Student: The target is a cupin type-2 domain-containing protein from an Acidobacteriota bacterium.

Target sequence: MRYTSGSLWISDDERALRGVDPKSCRRRVATGHAGKEAEGTVQILTKVKAPRYTRPEGITSYLLASPRTCQAKHLTTTLVQLEPGGEQRVHNHTPEQVYFVLEGTGTMTVGTDTQEVGPGDCIFVPSEAPHGIRNQGQGVLRYFSAAAPAFDTSELLAQWPLGSESDEVG

Starting minibinder: MDPMQVKVDALEAAIAAETDPHEKIRLYFAAMGALLKSENPSRETAERLRDGFLAVAGDHEDLKRHYEGQYQLVMAKIAQ

Co-folded model of the target and the binder:
């Protein structure tokens, strides 16, 4: 076989047939061992396995990538779900944050400005700006958020108490 | 010298120079947060920040409620 399109599982093994040195293929394996600190492992953080916490005001937050969950150094990311009538009450913190709306509609406040938001909207929250979001619609409001620098240990414990991942409340 | 008190002083100066109410409100939240983290928060500073914030907050009841909560944390620390 003369075409050089390798298959996905051996995408580079066809190179040996095209004059690729056999040592080149083995070099990939050796590079993998030598570069273990370079992270050959995909870390997947999922809603099902995430620490989660539900509050009486109808908000459930799921801690995705963070210093606690995957040793992230600079980021804390969250999936948040607001039931109809639910809210994330106004709060502020040093990390800058973005919210990206995945599903539903809501009313987002940043500082003194309040706007309707919906799927595909990205909302920037400056450091220390007070912010909150309400679901005044009939369906679930779901959004992703990312904060940088990462929330410190105190903030993580306040938002996701230890043991929250072990109890789905049902 | 307490680094958080230095930050509070700088934030109060920034508030005094700022003309945009939206930015002033952000600075007020930053200043109260820094005051809470300072070694010996002063009652006079906490009261000045609260009064200044209320003067620019208008009818934003959710913001006022949250700021009052932060102010009460500072006052509780002072009372210790």
């Amino acid at each position: 076989m003369r075409y050089t399109s390798g298959s996905l599982w051996i995408s580079d093994d066809e190179r040996a047939l095209r004059g690729v040195d056999p040592k080149s293929c083995r070099r990939r394996v050796a590079t993998g061992h030598a570069g273990k600190e370079a992270e050959g492992t995909v870390q997947i953080l999922t809603k099902v396995k995430a620490p989660r916490y539900t509050r009486p005001e109808g908000i459930t937050s799921y801690l995705l990538a963070s210093p606690r969950t995957c040793q992230a150094k600079h980021l804390t990311t969250t999936l948040v779900q607001l039931e109809p009538g639910g809210e994330q009450r106004v709060h502020n913190h040093t990390p800058e944050q973005v919210y990206f709306v995945l599903e539903g509609t809501g009313t987002m406040t940043v500082g003194t400005d309040t706007q309707e938001v919906g799927p595909g909207d990205c909302i920037f929250v400056p450091s220390e700006a007070p912010h909150g979001i309400r679901n005044q619609g009939q369906g679930v409001l779901r959004y992703f958020s990312a904060a940088a620098p990462a929330f410190d240990t105190s903030e993580l414990l306040a938002q996701w108490p230890l043991g929250s991942e072990s109890d789905e409340v049902g | 010298m307490d680094p958080m008190q230095v930050k509070v002083d700088a934030l109060e100066a920034a508030i005094a120079a700022e003309t945009d109410p939206h930015e002033k409100i952000r600075l007020y939240f930053a200043a109260m947060g820094a005051l809470l983290k300072s070694e010996n928060p002063s009652r006079e500073t906490a009261e000045r920040l609260r009064d200044g914030f209320l003067a620019v907050a208008g009818d934003h009841e959710d913001l006022k409620r949250h700021y009052e909560g932060q102010y009460q944390l500072v006052m509780a620390k002072i009372a210790q």

Tutor: All structures and binding effects discussed here are computed, not measured.

Student: What happens with A30N and H60F together?

Tutor: In the starting binder, our parent, Ala30 on helix 2 rests against the target's Glu128, and the loop residue His60 against its Thr112. The variant ranks far worse. Both replacements keep those partners, but the binder shifts, perhaps to accommodate extra bulk. Neither edit can be blamed individually.

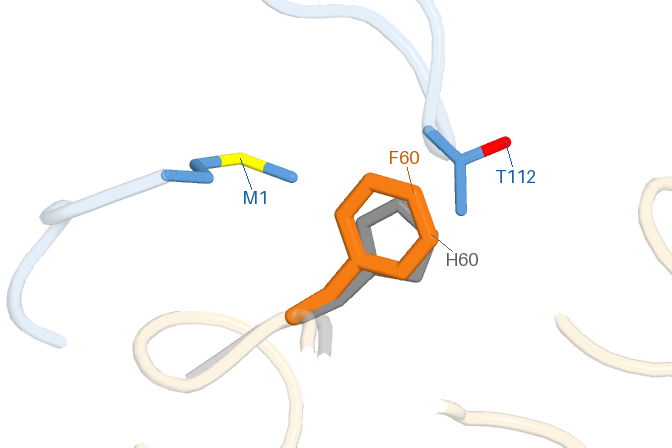
H60F near target Met1 and Thr112, with the old binder laid onto the new pose; old side chains are gray, new ones orange and target residues blue. The close-ups each come from a single predicted structure, whose polar contacts are dashed; the text counts only contacts that most of the models share.

Student: And I25F?

Tutor: Binder Ile25, on helix 2, lies against target Pro130. Predicted affinity decreases sharply. Phenylalanine contacts the target's Thr112 instead, suggesting that its ring cannot take isoleucine's place on the proline.

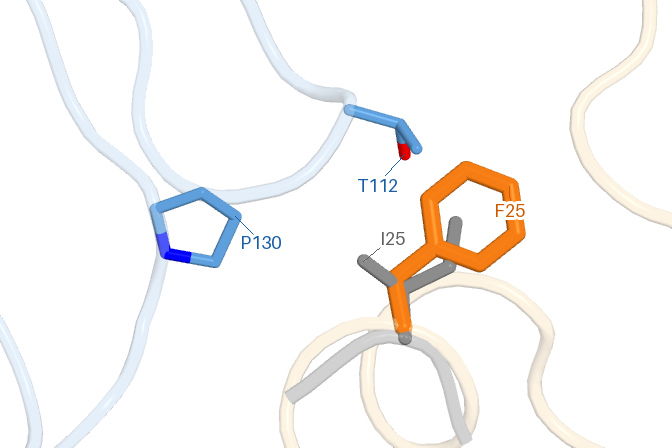
I25F with target Thr112 and Pro130.

Student: What about A30R by itself?

Tutor: This replaces the methyl group touching target Glu128 with a long, positive side chain. It is predicted to be very damaging. Arginine still touches the glutamate but forms no salt bridge, so it seems to add bulk without the benefit of pairing charges.

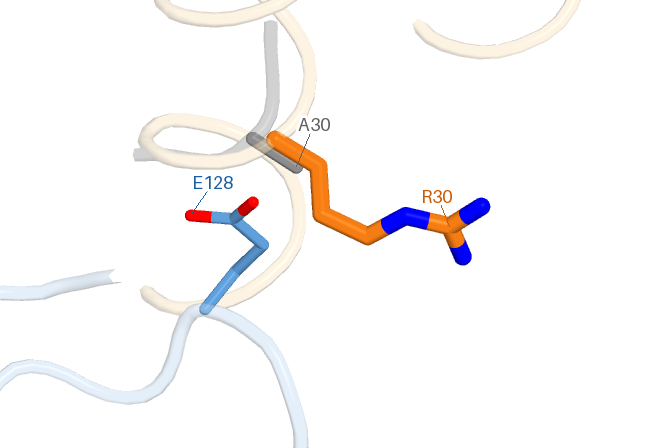
A30R beside target Glu128.

Student: How do L63Y and H66Q fare?

Tutor: Both sit on binder helix 4. Leu63 contacts target Val90 and Pro130. His66 lies against target Val90 and His91, and hydrogen-bonds to Asn92 and the Val90 backbone. The pair is predicted to destabilize the complex severely. No reliable binding arrangement emerges, so the new contacts are unknown.

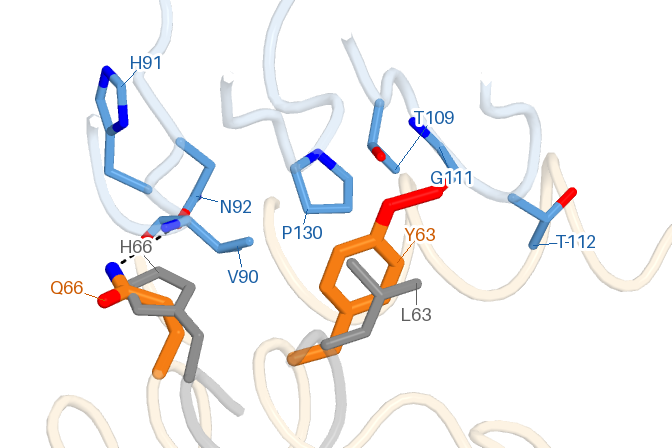
L63Y and H66Q near target Val90, His91, Asn92 and Pro130.

Student: And L63Y alone?

Tutor: Now only the leucine against target Val90 and Pro130 changes. This too ranks far worse, with no dependable pose, so tyrosine is enough to cause such a drop. Its large ring and hydroxyl probably fit poorly in a nonpolar spot that suits leucine.

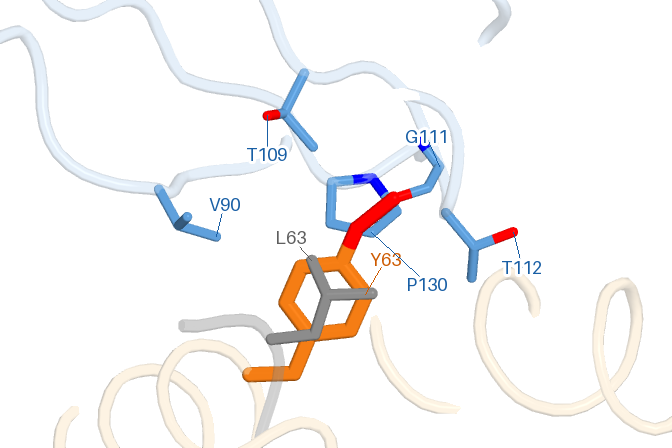
L63Y near target Val90, Thr112 and Pro130.

Student: What does I25M do?

Tutor: It swaps the branched side chain on target Pro130 for a flexible one. Binding is predicted to weaken, though less than with phenylalanine. Methionine also moves to target Thr112, and binder Leu63 loses touch with target Val90. Isoleucine's shape appears to matter beyond its hydrophobicity.

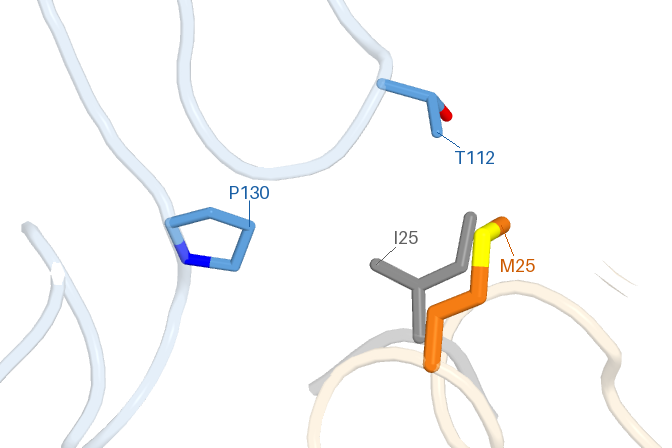
I25M with target Thr112 and Pro130.

Student: Suppose we combine R26E and H66K.

Tutor: Binder Arg26, on helix 2, hydrogen-bonds to the backbone of target Ser127 and leans on Glu128 and Ala129, while His66 engages target residues 90 to 92. Predicted affinity decreases steeply, and the binder's placement becomes uncertain. Glutamate cannot donate arginine's hydrogen bond and may repel Glu128, though the lysine could also contribute.

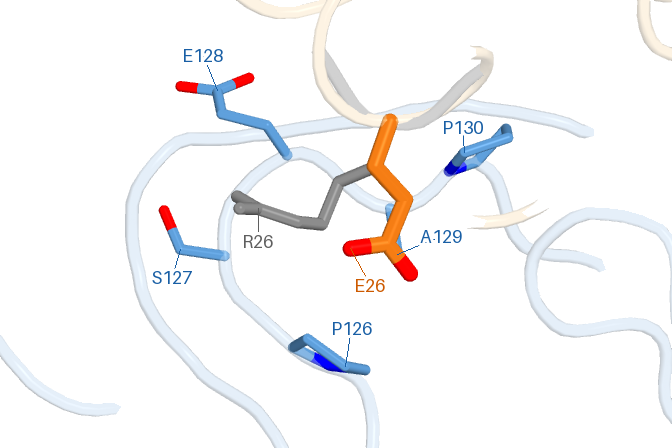
R26E near target Ser127, Glu128 and Ala129, with the variant laid onto the parent's pose.

Student: What about I25E with F29Y?

Tutor: The binder's Ile25 and Phe29, a turn apart on helix 2, both contact target Pro130, and Phe29 also meets Asn92. These edits are predicted to be highly damaging, and no convincing pose remains. Adding a charge and a hydroxyl may spoil the nonpolar cover over the proline.

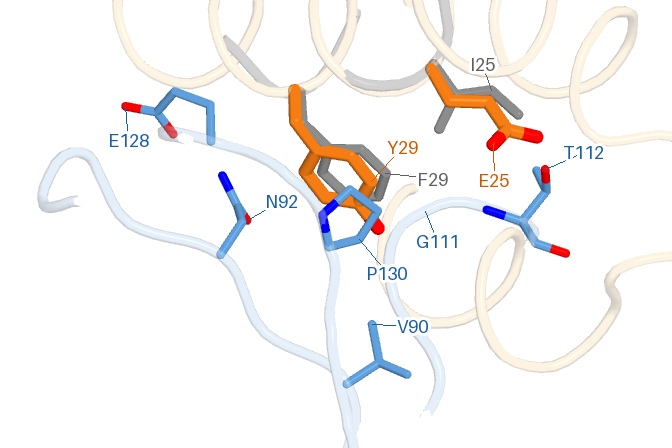
I25E and F29Y near target Asn92 and Pro130, with the variant superimposed on the parent's pose.

Student: And H60D with H66Q?

Tutor: Binder His60 touches target Thr112, and His66 lies along target Val90, His91 and Asn92. The variant ranks far below the parent and cannot be placed reliably. Smaller polar groups might pack less well than the rings, but the two effects cannot be separated.

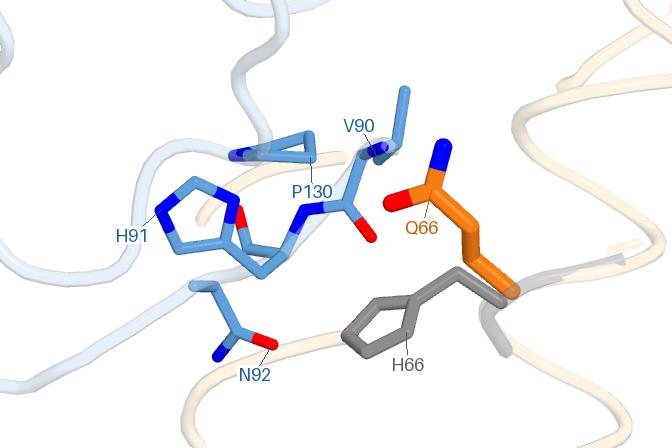
H66Q near target Val90, His91 and Asn92, with the variant laid onto the parent's pose.

Student: How about H60V with L63Y?

Tutor: These replace the histidine on target Thr112 and the leucine on target Val90 and Pro130. Binding is predicted to weaken greatly, again without a settled pose. Tyrosine does that alone, so we learn little about valine.

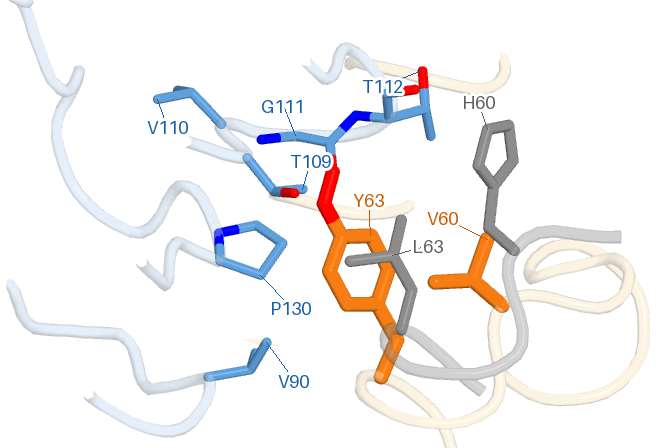
H60V and L63Y near target Val90, Thr112 and Pro130.

Student: What comes of H22R and D62E?

Tutor: Binder His22, on helix 2, touches target Gly111 and hydrogen-bonds to Thr112, including its backbone. Asp62, on helix 4, touches target Val90 and forms a salt bridge with Arg134. The pair is predicted to be tolerated, ranking about level, and the parent stays. Arg22 only grazes Thr112, and binder Ile25 loses target Pro130. Glu62 keeps aspartate's contacts and adds a hydrogen bond to the Val90 backbone, but approaches the target's like-charged Glu87. Gains and losses may cancel.

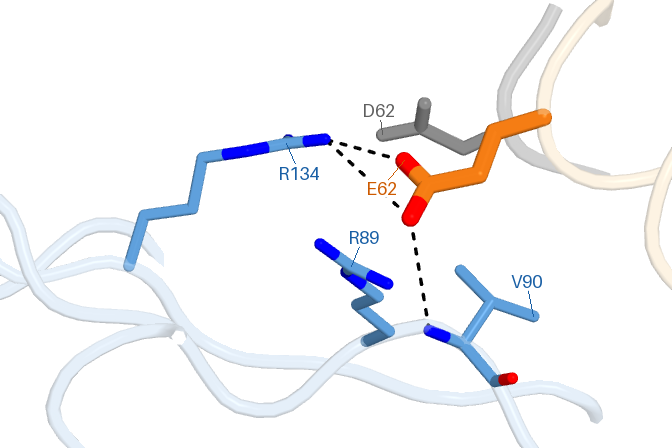
D62E with target Arg89, Val90 and Arg134.

Student: And R26E with L63D?

Tutor: Binder Arg26 holds target residues 127 to 129, and Leu63 meets target Val90 and Pro130. The complex is predicted to be strongly destabilized, with no trustworthy pose. Either new acid could be responsible, one facing a glutamate and the other a nonpolar patch.

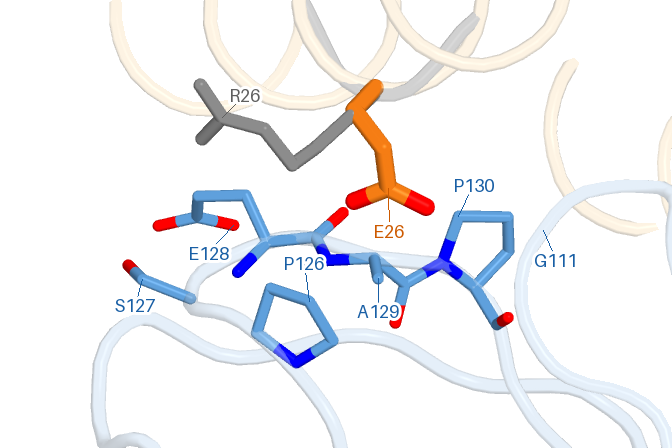
R26E near target Ser127, Glu128 and Ala129, with the variant overlaid on the parent's pose.

Student: What about F29W with L63Y?

Tutor: Both parent residues touch target Pro130, with Phe29 also on Asn92 and Leu63 on Val90. Predicted affinity decreases markedly, and the pose is unresolved. Crowding is plausible, but tyrosine's own effect masks whatever tryptophan does.

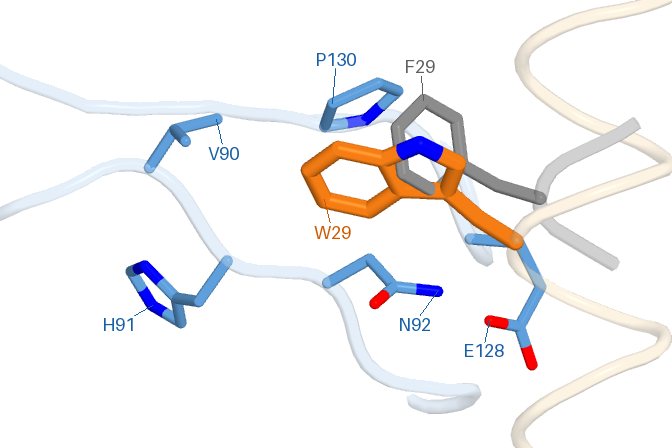
F29W near target Asn92, Glu128 and Pro130.

Student: How does A30L compare?

Tutor: It puts a larger hydrophobic group where binder Ala30 meets target Glu128. The variant ranks much worse and finds no clear pose. Leucine may be too bulky here, and it offers the carboxylate no polar partner.

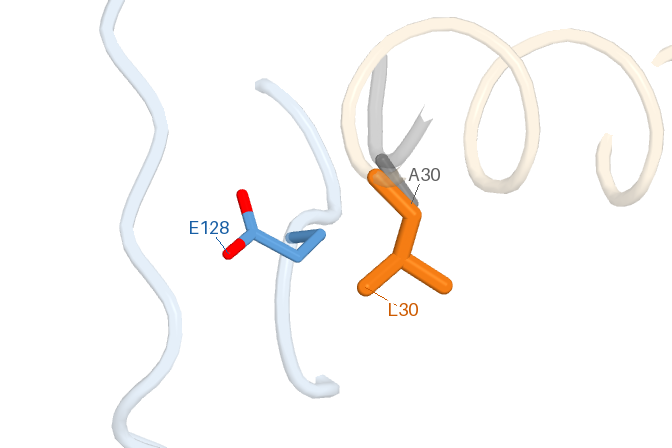
A30L beside target Glu128.

Student: And A30K?

Tutor: The same alanine against target Glu128 becomes a flexible, positive residue. This is predicted to be damaging, though less so than arginine or leucine. Lysine touches Glu128 without a salt bridge, and binder Gln70 gains a hydrogen bond to target Asn92. Every replacement tried here is larger than alanine, which suggests that space is limited.

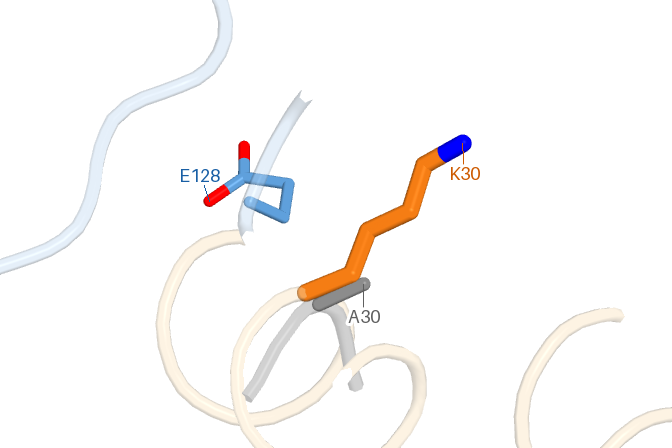
A30K beside target Glu128.

Student: What happens with H22Q and H66L?

Tutor: Binder His22 hydrogen-bonds to target Thr112 and touches Gly111. His66 packs against target Val90 and His91, with hydrogen bonds to Val90 and Asn92. Together the edits are predicted to strengthen binding, and this variant becomes the parent.

Gln22 keeps histidine's contacts and adds a hydrogen bond to the backbone of target Val110. Leu66 retains the packing but gives up the hydrogen bonds. Binder Gln70 now bonds to Asn92, while Leu63 loses Val90. Glutamine's flexible amide may suit the exposed backbone, and leucine the nonpolar valine, but neither edit is seen alone.

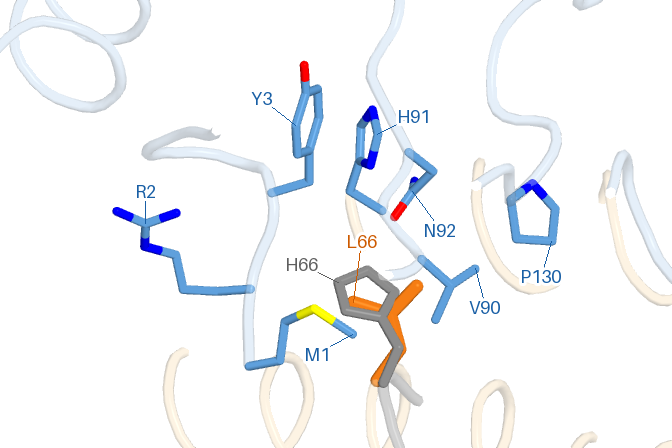
H66L near target Val90, His91 and Asn92.

Student: From that parent, what do Q22I and F29Q do?

Tutor: Binder Gln22 hydrogen-bonds to target Val110 and Thr112, and Phe29 covers target Asn92 and Pro130. The variant ranks far worse, with no credible pose. Isoleucine's side chain cannot make those hydrogen bonds, and glutamine lacks the aromatic face, so either loss could matter.

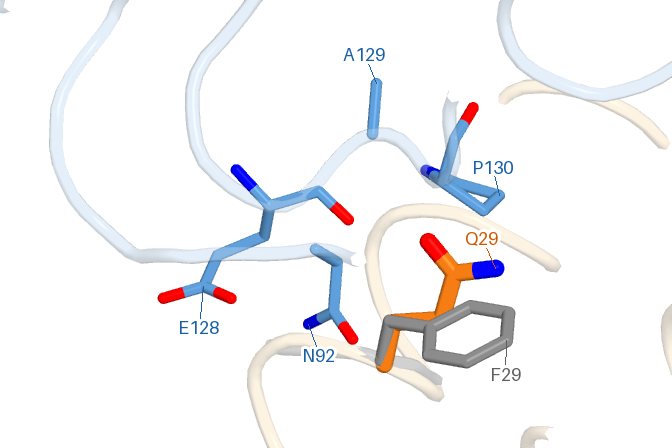
F29Q near target Asn92 and Pro130, with the variant laid onto the parent's pose.

Student: And G33S?

Tutor: Binder Gly33, on helix 2, has no consistent contact with the target. The edit is predicted to be advantageous and is carried forward. Serine hydrogen-bonds to target Glu128, while binder Arg26 stops packing against that residue. A small hydroxyl probably reaches the carboxylate without crowding it, and replacing glycine may also steady the helix.

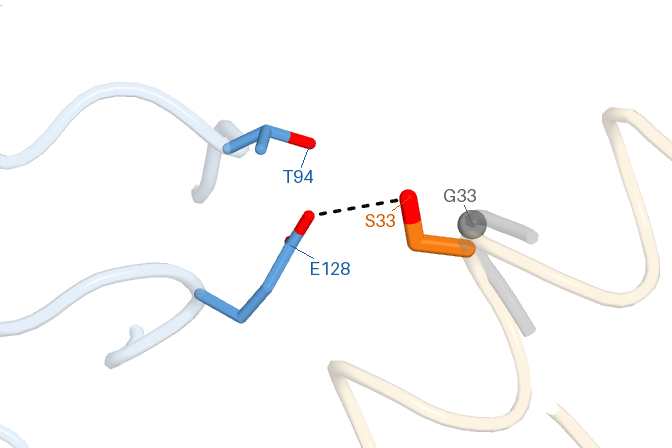
G33S with target Thr94 and Glu128.

Student: Which design ranks best overall?

Tutor: The one carrying H22Q, H66L and G33S. It ranks far better than the start, and its interface is predicted with confidence.

Final sequence: MDPMQVKVDALEAAIAAETDPQEKIRLYFAAMSALLKSENPSRETAERLRDGFLAVAGDHEDLKRLYEGQYQLVMAKIAQ

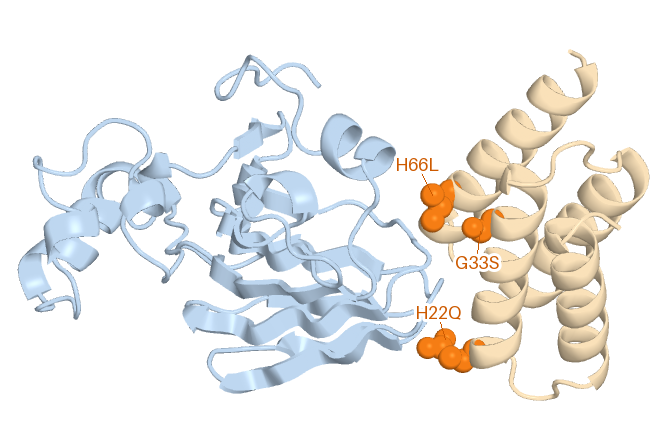
The final complex, with the target pale blue, the binder pale orange and side chains that differ from the start as orange spheres.

Student: So what does this target want from a binder?

Tutor: The predictions favor binder helices 2 and 4 presenting closely fitted nonpolar side chains to target Pro130: Ile25, Phe29 and Leu63. The evidence is clearest at 25 and 63, since Phe29 is only ever changed alongside another residue. Nearby, binder Leu66 covers target Val90 and His91, and His60 rests on Thr112.

Around that core, they favor hydrogen-bonding groups with the right reach. Binder Gln22 meets target Val110 and Thr112, Arg26 the Ser127 backbone, Ser33 Glu128, Lys37 Thr94, and Gln70 Asn92. Position 30 does best as a small alanine.

They argue against larger rings at 25 or 63, methionine at 25, and bulk at 30, even when its charge complements Glu128. Acids at 25, 26, 60 or 63 also look risky, although that evidence comes only from paired edits.